Engineer: The target is the regulatory protein RecX from Burkholderiales: MITRSFDSQRQRQQRENEFETLAPSDDTSAPRARPDGPSLKARAVAYLSRREHSRVELARKLRAYAESAEEIETVLDALQKEGWQSNARFAQSLVHRRAPRQGTARILQELRQSGVEDADVAELRDGLRATEYDRALEVWRRRYGVKPQDRSAYTKQARFMASRGFAHDVIRRLLGEGDDESA

The starting minibinder is: SEAEELEREFRRYLREGRGEEAAVAFAKAIARRVGGIDADDLLRLMEPNPVRSFERLAQRLFGRPVEIALQ

Structure prediction before any mutation:
């Protein structure tokens, strides 16, 4: 009935260890969850507690802690089924965060890079285009506030607005052409 | 319901300035709902601001937005 120091760990767990210790891979591949570290699921929920994540983004972040891609997919399937993770909520959250400072094209690019489906991206495009002029006007007002007086100023301001992802026709309307029409 | 009781308890802790106890209650509720999660691990992963983490998850936990009193 002698319990060695190694046996105290066994004693704590007949039940815990039966849940199948995933032996850490001794492989050179990506880092794996340690038996005594937070579960992959706990890490996923913690990420989601900070903001919405797309499935693709969350999978990428979990790779550092997972034993396999299948483990990640199992966790994400569960979290998606229960509504903890949603690409639809992620997309809406991203638009909300980016729209005050970025043009439509840049936002749609980020949505696609995050794995939001093409149909959903296309649907969001119409709403983003509808508000793009007003959003561009606010960005421009904060940065410049004075319409360009010559071609050099126009080029500088247009380049800045284009770098924020605003469409060429929106920029032309904002900086001068719309004013020329008195529209 | 159990979610409604937790929300009332959480709000009470926040009104009393007991944010740490609110965070513990929240982490336990999340761990129970999701399953397979240790509440202490979740709390550690949610630092430094577990109350704000709760605000972001509240709709998923309670099915509605929850406005938490700021302290």
């Amino acid at each position: 009935m002698i319990t060695r120091s190694f046996d105290s760990q066994r004693q704590r767990q007949q039940r815990e260890n039966e849940f199948e210790t995933l032996a850490p891979s001794d492989d050179t591949s990506a880092p794996r969850a340690r038996p005594d570290g937070p579960s992959l699921k706990a890490r996923a929920v913690a990420y989601l507690s900070r903001r919405e994540h797309s499935r693709v983004e969350l999978a990428r972040k979990l790779r550092a802690y997972a034993e396999s891609a299948e483990e990640i997919e199992t966790v994400l399937d569960a979290l998606q089924k229960e509504g903890w993770q949603s690409n639809a909520r992620f997309a809406q959250s991203l638009v909300h965060r980016r729209a005050p400072r970025q043009g439509t094209a840049r936002i749609l690019q980020e949505l696609r890079q995050s794995g939001v489906e093409d149909a959903d991206v296309a649907e969001l495009r119409d709403g983003l285009r509808a508000t793009e002029y007003d959003r561009a006007l606010e960005v421009w007002r904060r940065r410049y506030g004075v319409k360009p007086q010559d071609r050099s100023a126009y080029t500088k301001q247009a380049r800045f607005m284009a770098s924020r992802g605003f469409a060429h026709d929106v920029i032309r309307r904002l900086l001068g052409e719309g004013d020329d029409e008195s529209a | 319901s159990e979610a409604e009781e937790l929300e009332r308890e959480f709000r009470r802790y926040l009104r009393e300035g007991r944010g740490e106890e609110a965070a513990v209650a929240f982490a336990k509720a999340i761990a129970r709902r999701v399953g397979g999660i240790d509440a202490d691990d979740l709390l550690r992963l949610m630092e430094p601001n577990p109350v704000r983490s709760f605000e972001r998850l509240a709709q998923r936990l309670f099915g509605r937005p929850v406005e938490i009193a700021l302290q």

Analyst: All structures and binding effects here are computed, not measured.

Engineer: Are the binder changes L45H and R60Y bad news for binding?

Analyst: Yes, predicted binding falls sharply. Binder L45 originally nestles among target P38, A42, R43 and A46, while binder R60 forms a salt bridge with target E52. The candidate has no reliable pose, and losing either the hydrophobic packing or the charge pair could be responsible.

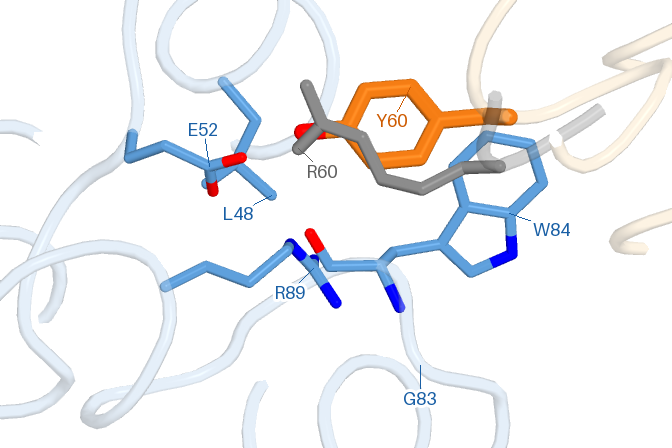
R60Y is overlaid on the parent's pose, with the old side chain gray, the new one orange, and target residues including E52, W84 and R89 blue. Throughout, dashed lines are the polar contacts of just the one model drawn; the text goes by what most predictions agree on, which may be fewer bonds.

Engineer: If built, would a candidate with V34Y, D41M, L45V and E47Q beat the parent sequence?

Analyst: Probably not; it would fall far short. In the parent, binder V34 lies against target K41 and W84, binder D41 and L45 meet target P38, and binder E47 makes a backbone hydrogen bond to target R50. No dependable placement emerges, so the four effects can't be separated.

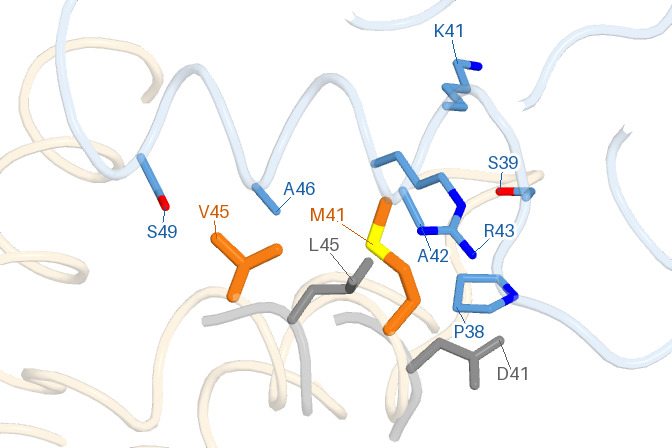
L45V and D41M are overlaid on the parent's pose near target P38, A42 and A46.

Engineer: Do R56Q and L61D impair binding?

Analyst: Yes, predicted binding is impaired. Binder position 56 only grazes target S49 and R50 either way, but D61 gives up leucine's contact with target W84. A carboxylate probably suits that ring poorly, and a new hydrogen bond from binder R60 to the target L48 backbone doesn't compensate.

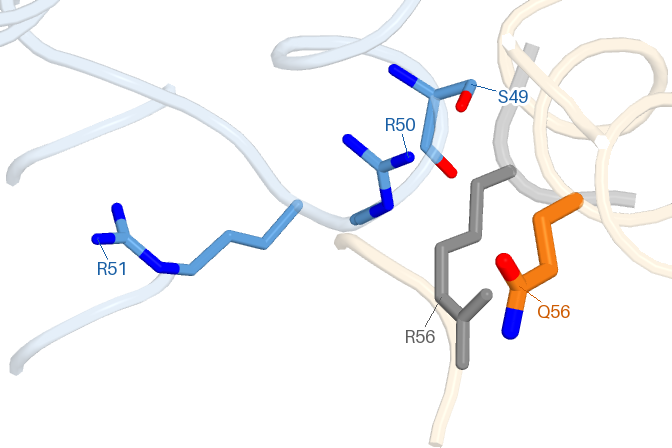
R56Q is shown beside target S49, R50 and R51.

Engineer: Is I30M with L61E bad news?

Analyst: Yes, very bad news in the prediction. Binder I30 and L61 both rest on target W84 in the parent, and the candidate can't be placed with confidence. An acid at 61 is again suspect, though the methionine may contribute.

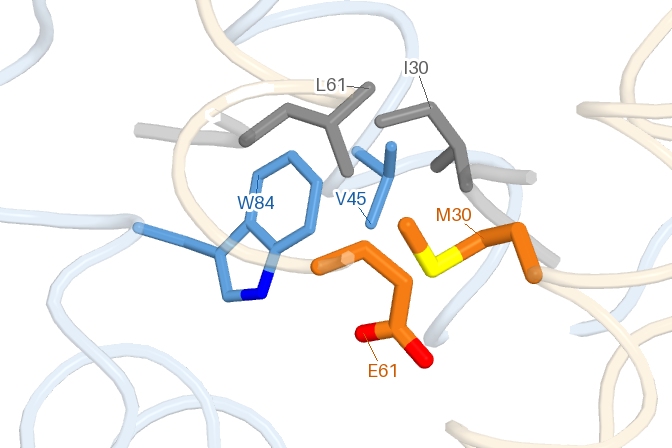
I30M and L61E are shown with target V45 and W84.

Engineer: Would a candidate with D41M and E47Y outdo the parent sequence?

Analyst: Probably not; it is expected to bind less well. The parent's D41 touches target P38, and its E47 has the backbone hydrogen bond to target R50. Removing two acids may be unhelpful near this basic stretch of the target, but the new pose is too uncertain to tell.

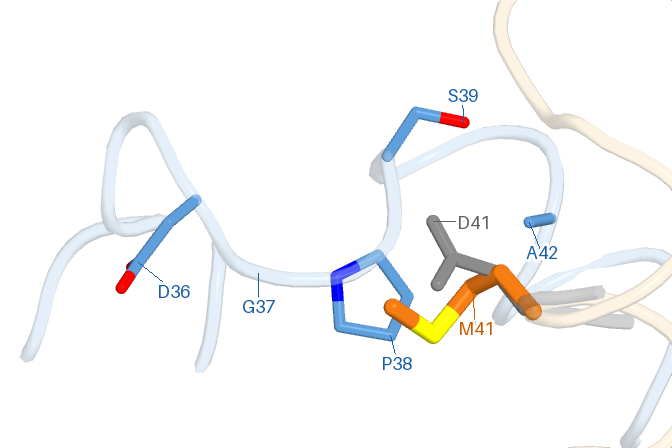
D41M is overlaid on the parent's pose near target P38, S39 and A42.

Engineer: Do L57F and L61V impair binding?

Analyst: No, they improve predicted binding, and both enter the parent sequence. Binder F57 keeps leucine's contacts with target S49 and W84 and also reaches L48. Binder V61 stays on target W84, and binder R60 gains a hydrogen bond to the target L48 backbone. The ring plausibly covers more surface while valine leaves it room, though neither change is tested alone.

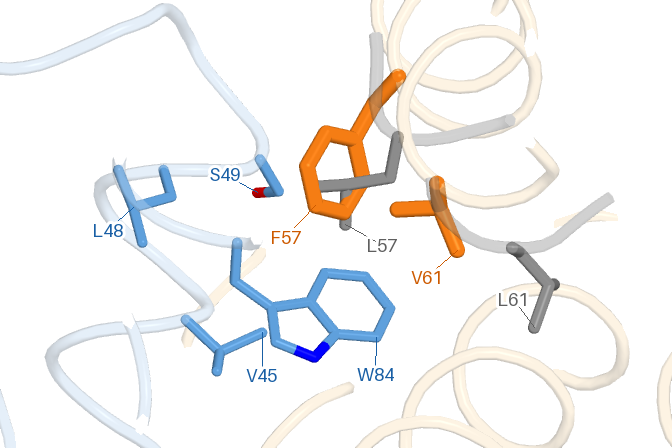
L57F and L61V are shown with target V45, L48, S49 and W84.

Engineer: Are M46L and E47R bad news for binding?

Analyst: Yes, computed binding weakens, and the pose shifts. Binder position 46 goes from brushing target S49 to packing against target A46, while position 47 has no stable contact in this parent or the candidate. Reversing its charge near target R50 might be costly, but the contacts don't explain the loss.

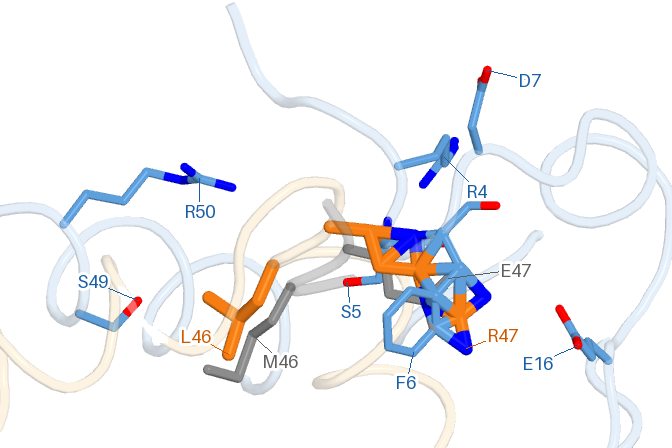
E47R and M46L are shown near target S49 and R50, with the parent overlaid on the new pose.

Engineer: Would R44L with I68V beat the parent sequence?

Analyst: Probably not; it would trail badly, with no trustworthy pose. Binder R44 only skims target P38 in the parent, and binder I68 has no lasting contact, so the interface offers little explanation.

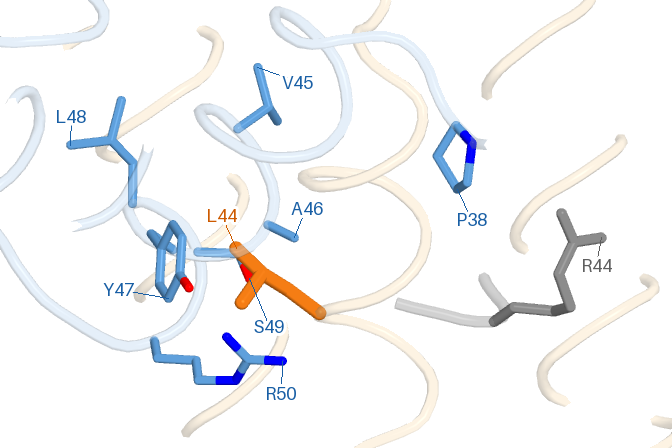
R44L is overlaid on the parent's pose with target P38, A46 and R50.

Engineer: Do R32A, R44E, N49Y and V61L impair binding?

Analyst: Yes, severely, by prediction, and the binder's placement becomes uncertain. In the parent, binder R32 and N49 make no steady contact, R44 skims target P38, and V61 sits on target W84. Both candidates replacing R44 fare very poorly, which hints at a role for it without isolating one.

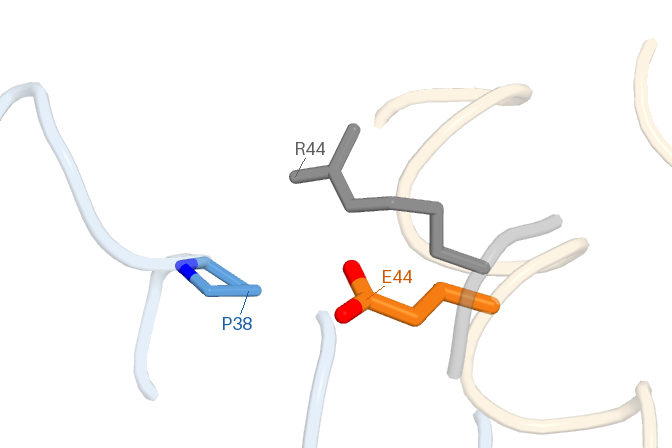
R44E is overlaid on the parent's pose beside target P38.

Engineer: Is R33W with V34E bad news?

Analyst: Yes, a large loss is predicted, with no reliable pose. Binder R33 leans on target W84, and binder V34 fits against target K41, V45 and W84. Burying glutamate there may cost more than the nearby lysine repays, and tryptophan's bulk could add to the trouble.

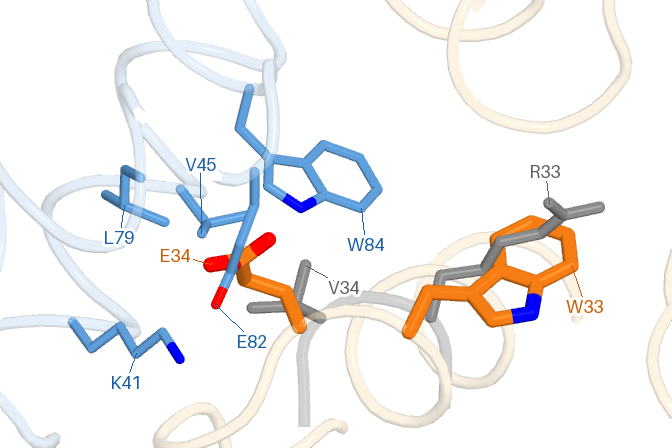
V34E and R33W are overlaid on the parent's pose near target K41, V45 and W84.

Engineer: If built, would a candidate with M46L and N49Y beat the parent sequence?

Analyst: Most likely, yes, and both changes carry forward. Binder L46 trades a glancing touch on target S49 for packing on A46. Binder position 49, previously unengaged, now packs against target R50 and hydrogen-bonds to it, a good use of tyrosine's ring and hydroxyl. As the pose shifts, binder F54 meets target S49, while binder V34 stops packing on target K41 and binder R60 loses its bond to target L48. Since M46L also appears in a weaker candidate, tyrosine seems the likelier contributor.

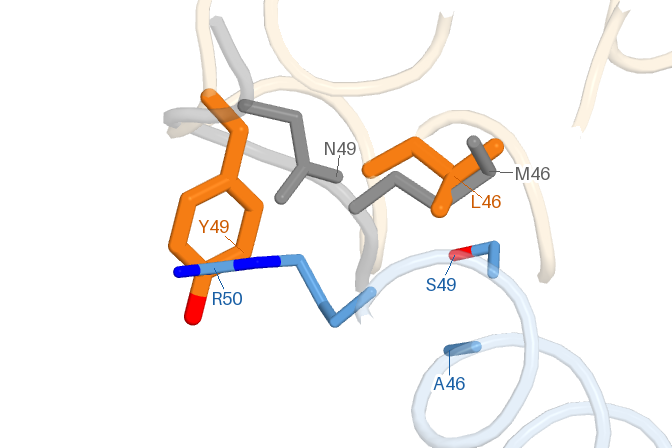
M46L and N49Y are shown with target A46, S49 and R50.

Engineer: Do G19L, G35P, L43V and V51L impair binding?

Analyst: No, modelled binding improves, and all four join the parent sequence. Binder P35 retains glycine's backbone hydrogen bond to target K41 and adds packing on target E82; proline may also stiffen the loop. Binder D41 gains a hydrogen bond to the target S39 backbone, and binder L42 moves from target V45 and A46 to A42. The other three changes make no steady contact but could act through the fold.

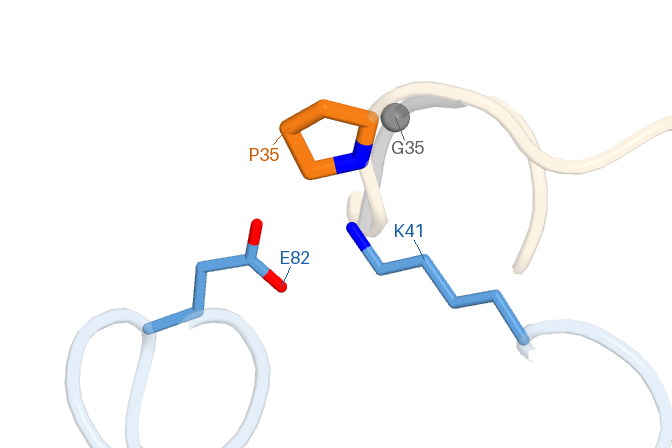
G35P is shown with target K41 and E82.

Engineer: Are F26G and Y49V bad news?

Analyst: Yes, expected binding drops steeply. Binder V49 still touches target R50, but the pose moves: binder F54 leaves target S49 and R50, and binder R60 leaves target R89. New contacts from binder L42 and L45 don't make up for it. Binder F26 has no steady target contact, so glycine there may instead destabilize its helix.

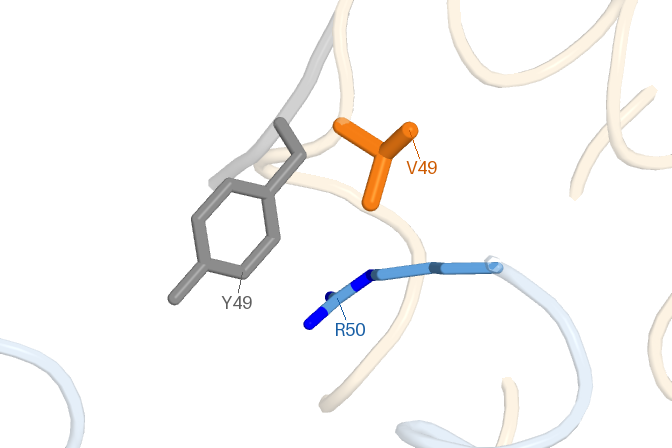
Y49V is shown beside target R50, with the parent overlaid on the new pose.

Engineer: Would R33P, I37G, L42E and L46E together beat the parent sequence?

Analyst: Probably not; they would fall far behind, without a credible pose. In the parent, binder R33 contacts target W84, and binder I37, L42 and L46 together cover target K41, A42, V45 and A46. Glycine and two acids probably strip away that hydrophobic cover, while proline may disrupt the helix.

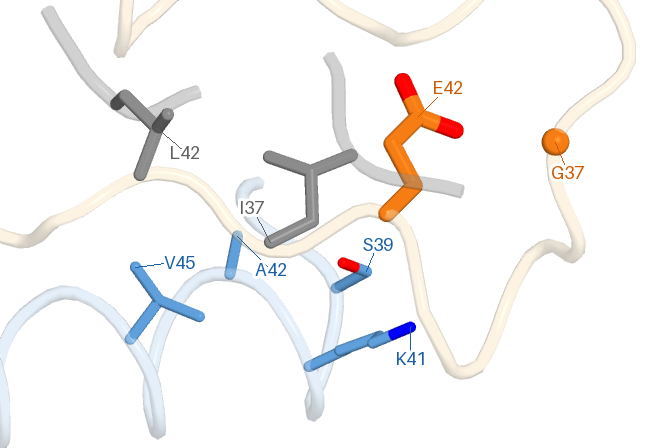
I37G and L42E are overlaid on the parent's pose near target K41, A42 and V45.

Engineer: Do G17A, L45I, Y49V and F57L impair binding?

Analyst: Yes, predicted binding is greatly impaired. Binder position 17 stays off the interface and I45 keeps leucine's partners. However, binder V49 scarcely reaches target R50, and binder L57 loses target V45 and L48. Binder R33, L46 and R60 also lose packing. Shrinking the two aromatics is a plausible cause, though not an isolated one.

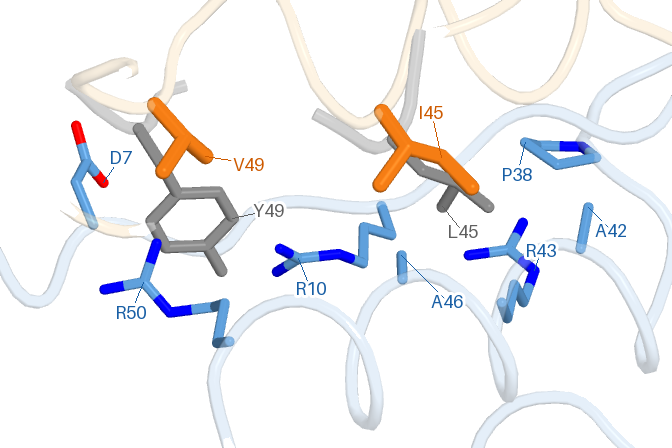
L45I and Y49V are shown near target P38, A42, A46 and R50, with the parent overlaid on the new pose.

Engineer: Is A23R with R33A bad news?

Analyst: No, the prediction is neither good nor bad, so the parent sequence stays. Binder position 23 has no stable contact either way, A33 still touches target W84, and binder D41 picks up target A42. Arginine's charge and length appear dispensable at 33.

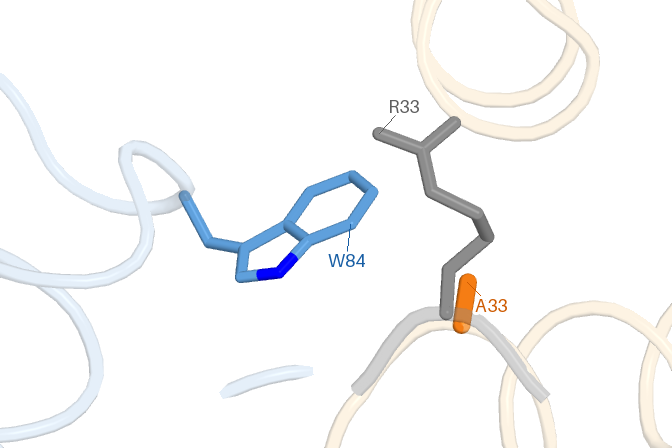
R33A is shown beside target W84.

Engineer: Would a candidate with R33F, V34E, I37Y and D41Q outdo the parent sequence?

Analyst: Probably not; it would be far weaker, and its pose is unresolved. The parent's R33 and V34 lie on target W84, its I37 on target K41, A42 and V45, and its D41 on target P38 and S39. Charge at 34 or crowding at 37 could spoil that fit.

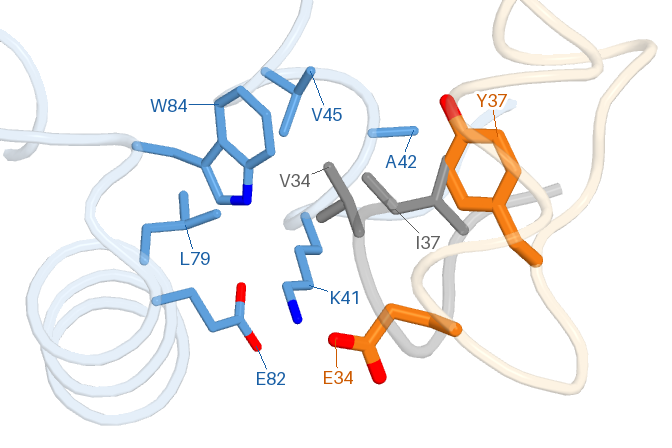
V34E and I37Y are overlaid on the parent's pose near target K41, V45 and W84.

Engineer: Do R33V and I37W impair binding?

Analyst: Yes, computed binding suffers heavily, and no convincing pose remains. Binder position 33, on target W84, tolerates alanine, so suspicion leans toward 37. Tryptophan may be too large for isoleucine's place against target K41, A42 and V45, although valine could also strain the binder helix.

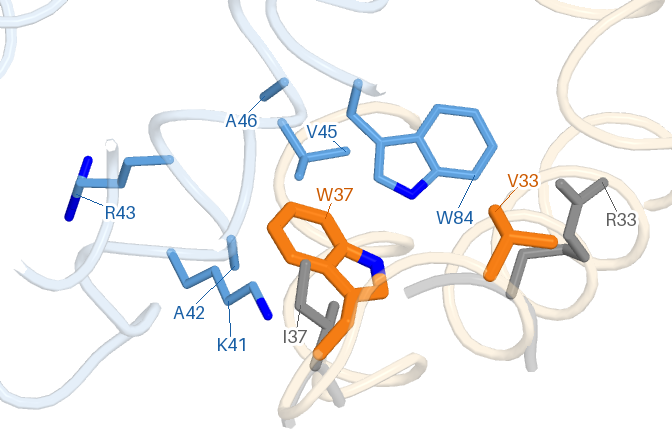
I37W and R33V are overlaid on the parent's pose near target K41, A42, V45 and W84.

Engineer: Which design is best overall?

Analyst: The one carrying G19L, G35P, L43V, M46L, N49Y, V51L, L57F and L61V. It has a confidently modelled interface and is predicted to bind far better than the start: SEAEELEREFRRYLREGRLEEAAVAFAKAIARRVPGIDADDLVRLLEPYPLRSFERFAQRVFGRPVEIALQ

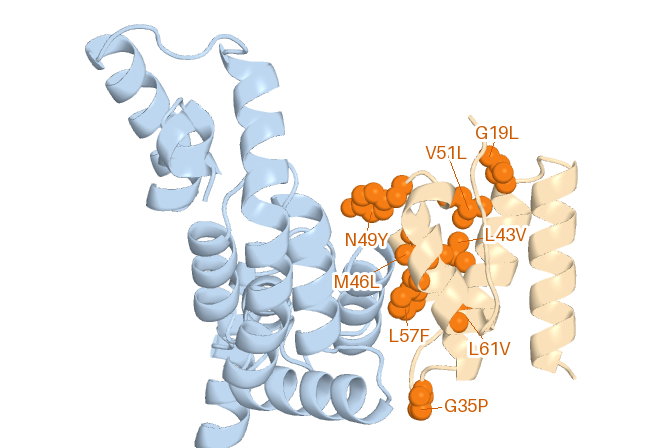
The final complex shows the target in pale blue and the binder in pale orange, with side chains that differ from the start as orange spheres.

Engineer: What does this target want from a binder?

Analyst: The predictions favor aliphatic side chains at binder 37, 42, 45 and 46, covering the target surface from P38 to A46. Around target W84, they favor compact hydrophobic residues at binder 34 and 61, plus phenylalanine at 57, which also reaches target V45 and L48. Binder aromatics Y49 and F54 cover target R50, while binder P35 and D41 supply hydrogen bonds to target K41 and S39, respectively.

They disfavor candidates with acids at binder 34, 42, 46 or 61, glycine or large aromatics at 37, or valine at 49. Replacing binder F26 or R44 also looks risky despite their minimal contact. Every candidate combines changes, so these preferences for single positions remain inferences.